# Interface replacements in a nanobody against SdhE

## The starting complex

The starting design was a 121-residue nanobody (VHH), modelled against a largely helical face of the FAD assembly factor SdhE from Gammaproteobacteria. None of the binders was made or assayed, and all structures and binding effects were computed. Numbering is sequential along each chain, without an antibody scheme.

Target sequence: MTPEEKKRRLVWQCRRGLKETDVVLNAYLDEHFLTATAEHQALFERLLACQDADMFEWFTGRTVPDDRELDAFVRHMLALLGRKD

Starting design: EVQLVESGGGVVQPGGSLRLSCAASGFSISSSFLYWYRQAAGIERELIARIYPSGSTYYVDSVKGRFTISRDNSENTMYLQMNSLRAEDTGLYYCAALHIDRARVLILEYWGQGTLVTVSS

CDR3 supplied most of the interface. Its Leu98 rested on target Glu20 and Val23, Ile100 on target Leu78, Leu81 and Gly82, and Ile107 between target Val24 and Phe59. From CDR1 and CDR2, Phe33 and Tyr52 met the target helix carrying Val23 and Ala27. Below, residues belong to the binder unless assigned to the target.

## Contacts across the CDRs

The first variant combined Pro53 to Val, in CDR2, with Val105 to Pro, in CDR3. Pro53 had grazed target Leu81 and Lys84, while Val105 lay against target Arg75 and Leu78. The variant was predicted to engage the target more strongly than the starting design did, and both replacements were kept. Pro105 retained the same partners, Val53 remained peripheral, and Ser31 gained a hydrogen bond to the backbone of target Gly82. Proline may have stiffened CDR3, although its effect was not isolated.

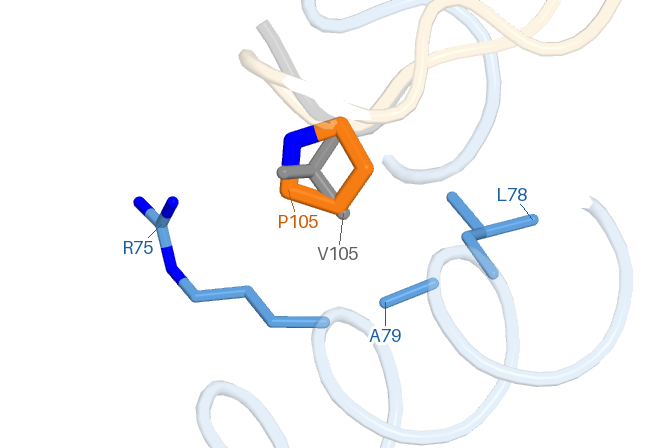
Val105 to Pro beside target Arg75, Leu78 and Ala79, with the old side chain gray, the new one orange and target residues blue. Here and below, any dashes link polar atoms that lie close in one sampled model; the description keeps to bonds found in a majority of the models.

Tyr35 to Thr, in CDR1, was paired with Tyr58 to Lys, in CDR2. Tyr35 had brushed target Val23, and Tyr58 had no persistent partner. Predicted affinity was higher than that of the best design so far, and the pair was carried forward. Neither new residue made a steady contact, so the contacts did not explain the gain.

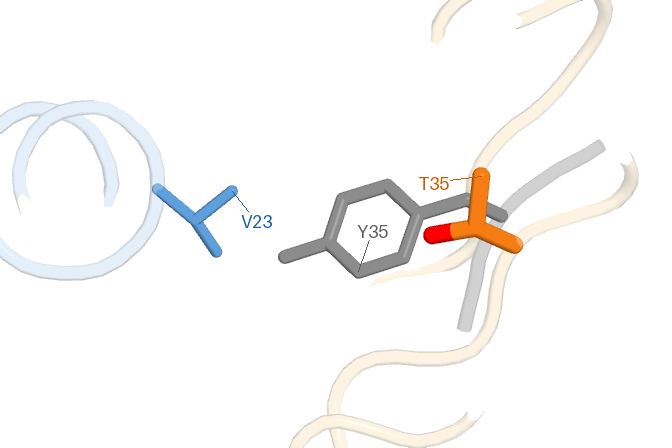
Tyr35 to Thr near target Val23.

Phe33 to Glu came with Glu109 to His. Phe33 had covered target Val23 and Ala27, while Glu109, in CDR3, lay near the similarly charged target Glu20. The change was computed to reduce affinity greatly and was discarded. No reliable bound arrangement emerged. A carboxylate against nonpolar side chains was a plausible cause, though the histidine could have contributed.

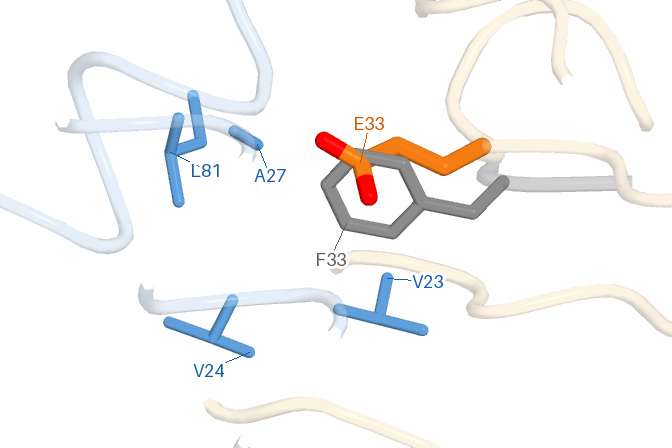
Phe33 to Glu with target Val23, Val24, Ala27 and Leu81.

Ser31 to Thr and Ser54 to Tyr altered serines that had hydrogen-bonded to the target's Gly82 backbone and Glu31, respectively. Together they severely compromised predicted affinity, and both serines stayed. The binder could not be placed with confidence; larger side chains may have crowded either polar contact.

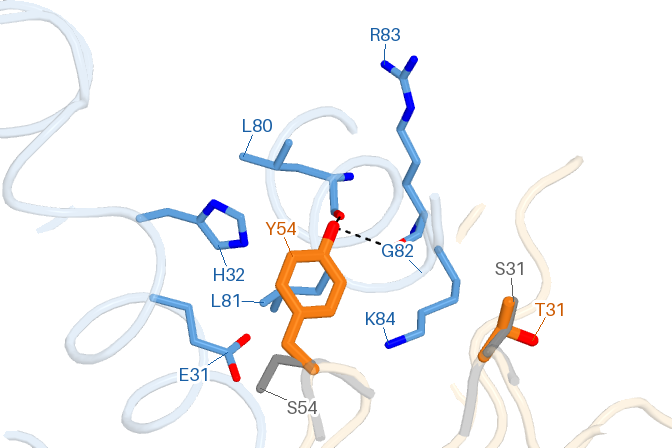
Ser54 to Tyr and Ser31 to Thr with target residues including Glu31 and Gly82.

## Around target Glu20, Val23 and Phe59

Glu109 to Ser removed the negative charge beside target Glu20. In the model, this variant engaged SdhE more strongly than the best design so far, and it was adopted. Ser109 touched that glutamate only lightly. Relief of repulsion probably outweighed the loss of Arg50's packing against target Val23 and a new approach of Arg71 to the likewise positive target Lys84.

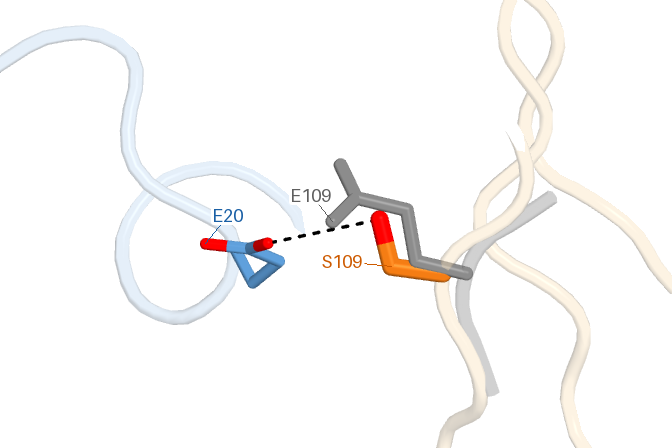
Glu109 to Ser beside target Glu20.

Ile107 to Glu changed a residue nestled among target Glu20, Val24, Phe59 and Thr60, whose backbone hydrogen-bonded to that of target Phe59. Predicted affinity was far lower, and isoleucine was retained. The complex had no dependable geometry, presumably because burying a charge in a largely nonpolar site, beside another glutamate, was costly.

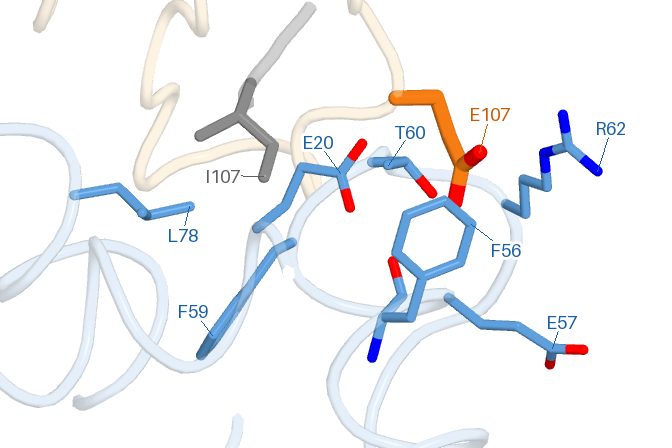
Ile107 to Glu, laid onto the earlier design's pose, with target residues including Glu20, Phe59 and Thr60.

Arg50 to Ser shortened a CDR2 side chain that had skimmed target Val23. The replacement was computed to be roughly neutral for affinity and was not kept. Ser50 had no lasting contact. Elsewhere, gains such as Phe33 meeting target Leu81 apparently offset losses at Ser31 and Ile107.

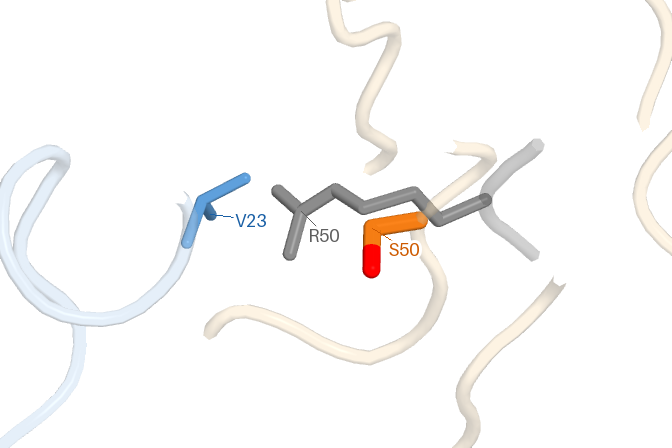
Arg50 to Ser near target Val23.

Val53 to Ile was combined with Leu106 to Arg. Val53 had lain loosely along target residues 81 to 84, and Leu106 against target Thr60 and Gly61. Predicted affinity was essentially conserved, leaving the best design so far unchanged. Ile53 still made only glancing contact, Arg106 kept target Thr60, and Ile100 gained packing against target Leu78. Position 106 thus seemed tolerant of charge.

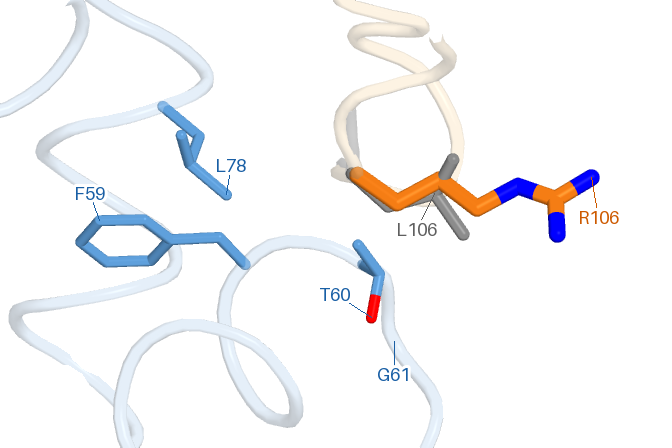
Leu106 to Arg with target Phe59, Thr60, Gly61 and Leu78.

Ile107 to Phe placed an aromatic ring where isoleucine had met target Glu20, Val24, Phe59 and Thr60. This variant was predicted to bind far less strongly and was dropped. No trustworthy pose was obtained, suggesting that the site required a particular size and shape as well as hydrophobicity.

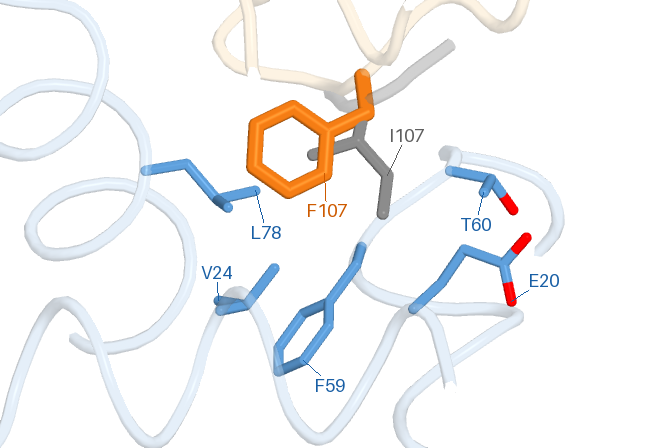
Ile107 to Phe among target Glu20, Val24, Phe59, Thr60 and Leu78.

## The target's Val23 to Glu31 helix and neighbouring surfaces

Phe33 to Ile was introduced alongside Val53 to Ile and Leu106 to Arg. On the target, Phe33 had contacted Val23 and Ala27, Val53 had grazed residues 81 to 84, and Leu106 had touched Thr60 and Gly61. Modelled affinity was higher, and all three were carried forward. Ile33 rested on target Val23, Ile53 on target Gly82 and Lys84, and Arg106 on target Thr60. Tyr52 gained a hydrogen bond to target Asp30, while Ser31 lost its own to target Gly82. Since the other two replacements had been neutral together, Ile33 probably made the difference, perhaps by letting CDR2 settle closer to the helix.

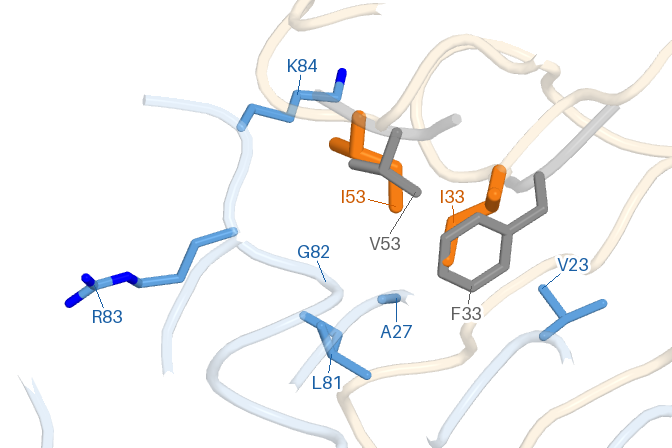
Val53 to Ile and Phe33 to Ile with target residues including Val23, Ala27, Gly82 and Lys84.

Tyr52 to Arg, Ile53 to Lys and Lys58 to Gln all fell in CDR2. Tyr52 had contacted target Ala27, Asp30 and Glu31, Ile53 had met target Gly82 and Lys84, and Lys58 by now formed a salt bridge with target Asp30. The combination sharply reduced computed affinity and was rejected. Arg52 formed its own bridge to that aspartate and Lys53 bonded to the backbone of target Arg83, but Gln58 had no steady partner and Arg102 lost its hydrogen bond to the backbone of target Ala79. The new polar contacts apparently did not repay what was lost.

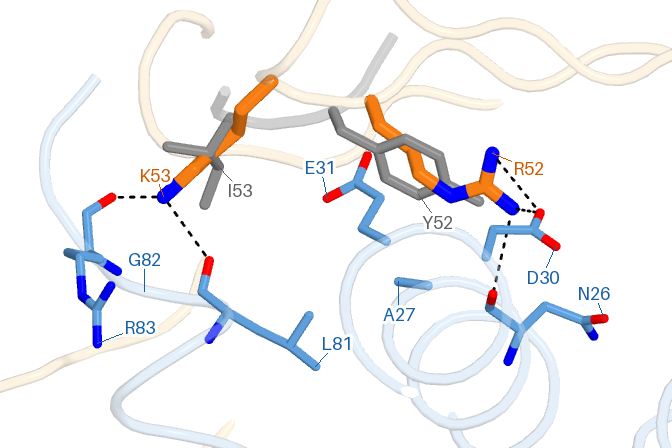
Tyr52 to Arg and Ile53 to Lys with target residues including Asp30, Glu31 and Arg83.

Tyr52 to Leu was paired with His99 to Tyr. Tyr52 had lain across the helix, hydrogen-bonded to target Asp30, whereas His99, in CDR3, had no stable contact. Predicted affinity improved, and both were kept. Leu52 sat against target Ala27 and Glu31, Arg50 gained a salt bridge with target Asp30, and framework Tyr37 reached target Lys19. The smaller leucine may have opened access for Arg50, although Tyr99, still without a target partner, could have acted through loop shape.

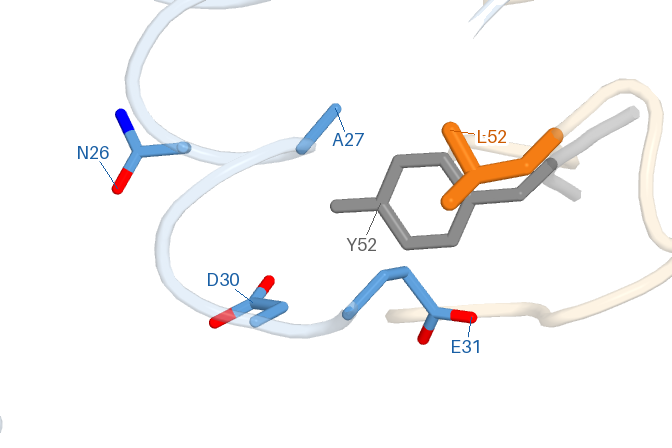
Tyr52 to Leu beside target Asn26, Ala27, Asp30 and Glu31.

Leu52 to Phe and Ile107 to Tyr enlarged residues that had touched, respectively, target Ala27 and Glu31, and target Val24, Phe59 and Thr60. The modelled variant engaged SdhE much less strongly and was set aside. Both rings kept those partners, and Tyr107 added contact with target Glu20 and a hydrogen bond to the backbone of target Thr21. However, the Tyr37 contact and the Arg50 salt bridge disappeared, suggesting that the added bulk shifted the binder.

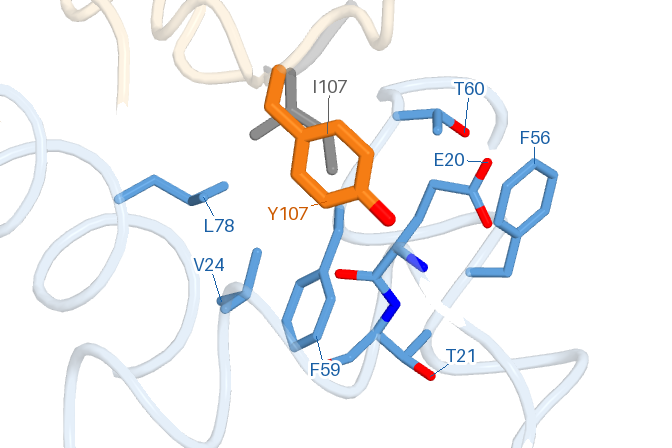
Ile107 to Tyr with target residues including Glu20, Thr21, Val24 and Phe59.

Thr35 to Tyr and Lys58 to Tyr restored the starting residues. Thr35 had scarcely reached target Val23, while Lys58 was paired with target Asp30. Expected affinity was much lower, and the reversal was not adopted. Tyr35 pressed against target Val23, but Tyr58 made no steady contact. Loss of the salt bridge was a likely cost, though crowding at position 35 could not be excluded.

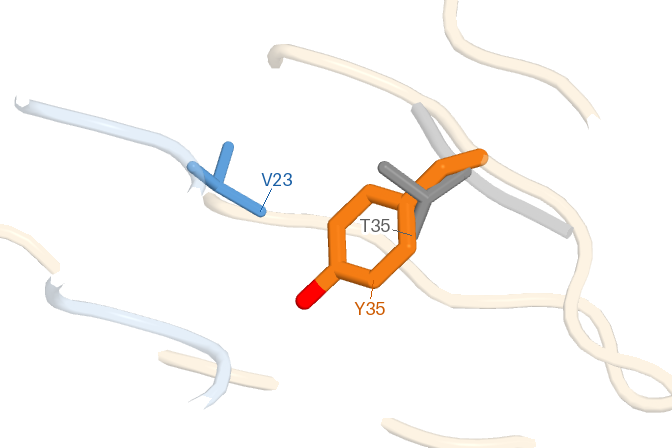
Thr35 to Tyr beside target Val23.

Ile33 to Leu moved the branch point of a side chain resting on target Val23. The change was approximately neutral for predicted affinity, so isoleucine stayed. Leu33 kept that contact and Thr35 joined it, while Ser56 lost a hydrogen bond to target Glu31. Either aliphatic shape seemed to suit this patch.

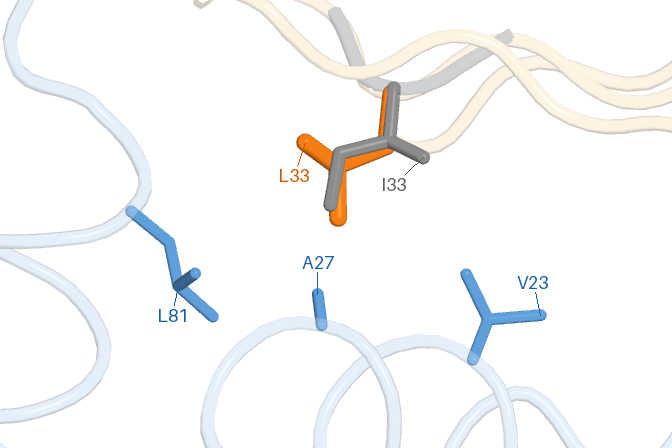
Ile33 to Leu, with the old binder laid onto the new pose, beside target Val23, Ala27 and Leu81.

## The target's Leu81 to Lys84 segment and Thr60 edge

Ser31 to Ile accompanied Ile100 to Val. Ser31 had hydrogen-bonded to target Lys84, and Ile100 had covered target Leu81 and Gly82. The pair compromised predicted affinity and was not retained. Ile31 had no steady partner, Val100 kept only target Gly82, and contacts from Ser30 to target Lys84 and Ile33 to target Val23 were lost. Poorer packing and fewer hydrogen bonds may both have contributed.

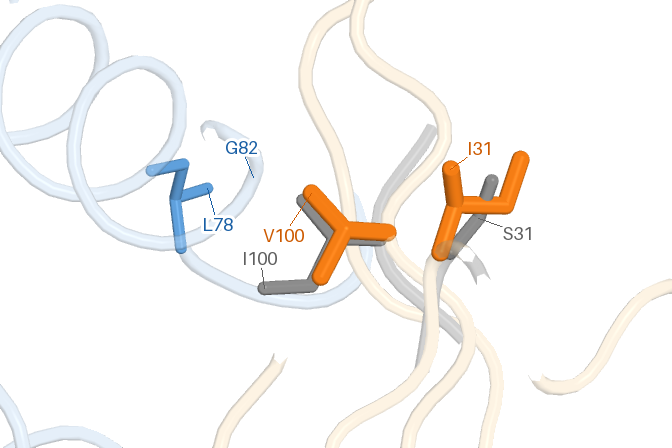
Ile100 to Val and Ser31 to Ile, with the old binder laid onto the new pose, near target Leu78 and Gly82.

Ser31 to Gln was combined with Arg106 to His, altering the serine bonded to target Lys84 and the arginine lying on target Thr60. The variant was predicted to bind about as strongly as the best design so far, which remained in place. His106 touched target Thr60 and Gly61, while Ser30 and position 31 both lost target Lys84. Arg102 moved its hydrogen bond from the backbone of target Ala79 to that of target Gly82. The bonds to the lysine therefore seemed dispensable, pointing tentatively to Val100 as the liability in the preceding variant.

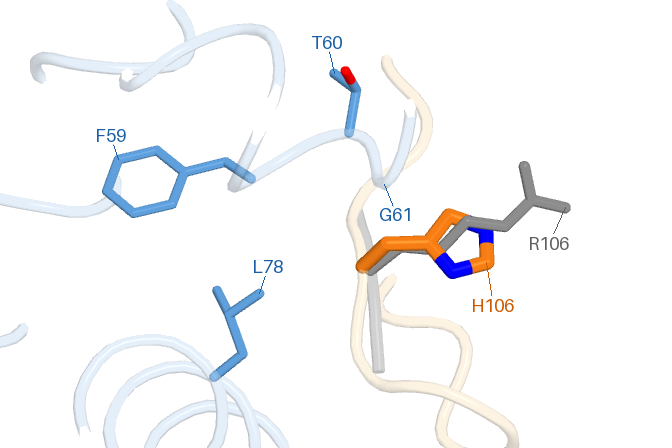
Arg106 to His with target Phe59, Thr60, Gly61 and Leu78.

## The interface as a whole

The best design overall was the one obtained with Tyr52 to Leu and His99 to Tyr. It also carried Ile33, Thr35, Ile53, Lys58, Pro105, Arg106 and Ser109, and its predicted binding was far better than that of the starting design, with a confidently modelled interface.

Final design: EVQLVESGGGVVQPGGSLRLSCAASGFSISSSILTWYRQAAGIERELIARILISGSTKYVDSVKGRFTISRDNSENTMYLQMNSLRAEDTGLYYCAALYIDRARPRILSYWGQGTLVTVSS

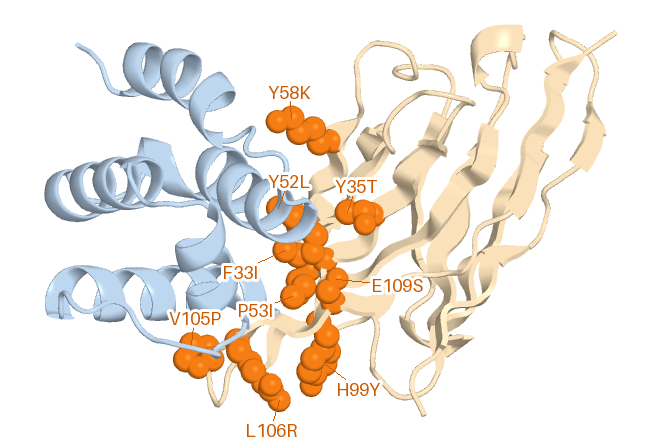
The whole final complex, with the target pale blue, the binder pale orange and side chains that differ from the start as orange spheres.

The predictions favored an aliphatic core: Ile107 against target Val24, Phe59 and Thr60, isoleucine or leucine at position 33 over target Val23, and probably the full reach of Ile100 toward target Leu81. Leu52, Ile53 and Pro105 extended this packing, although none was introduced alone. Around the core, the favored residues suited the target's acidic groups, with Lys58 and Arg50 beside target Asp30 and a small, neutral Ser109 beside target Glu20. Position 106 accepted varied chemistry.

The predictions argued most clearly against glutamate or an aromatic ring at position 107, and against a negative charge at 109. On the weaker evidence of combined replacements, they also disfavored an acid at 33, added bulk at 54 and removal of the positive charge at 58.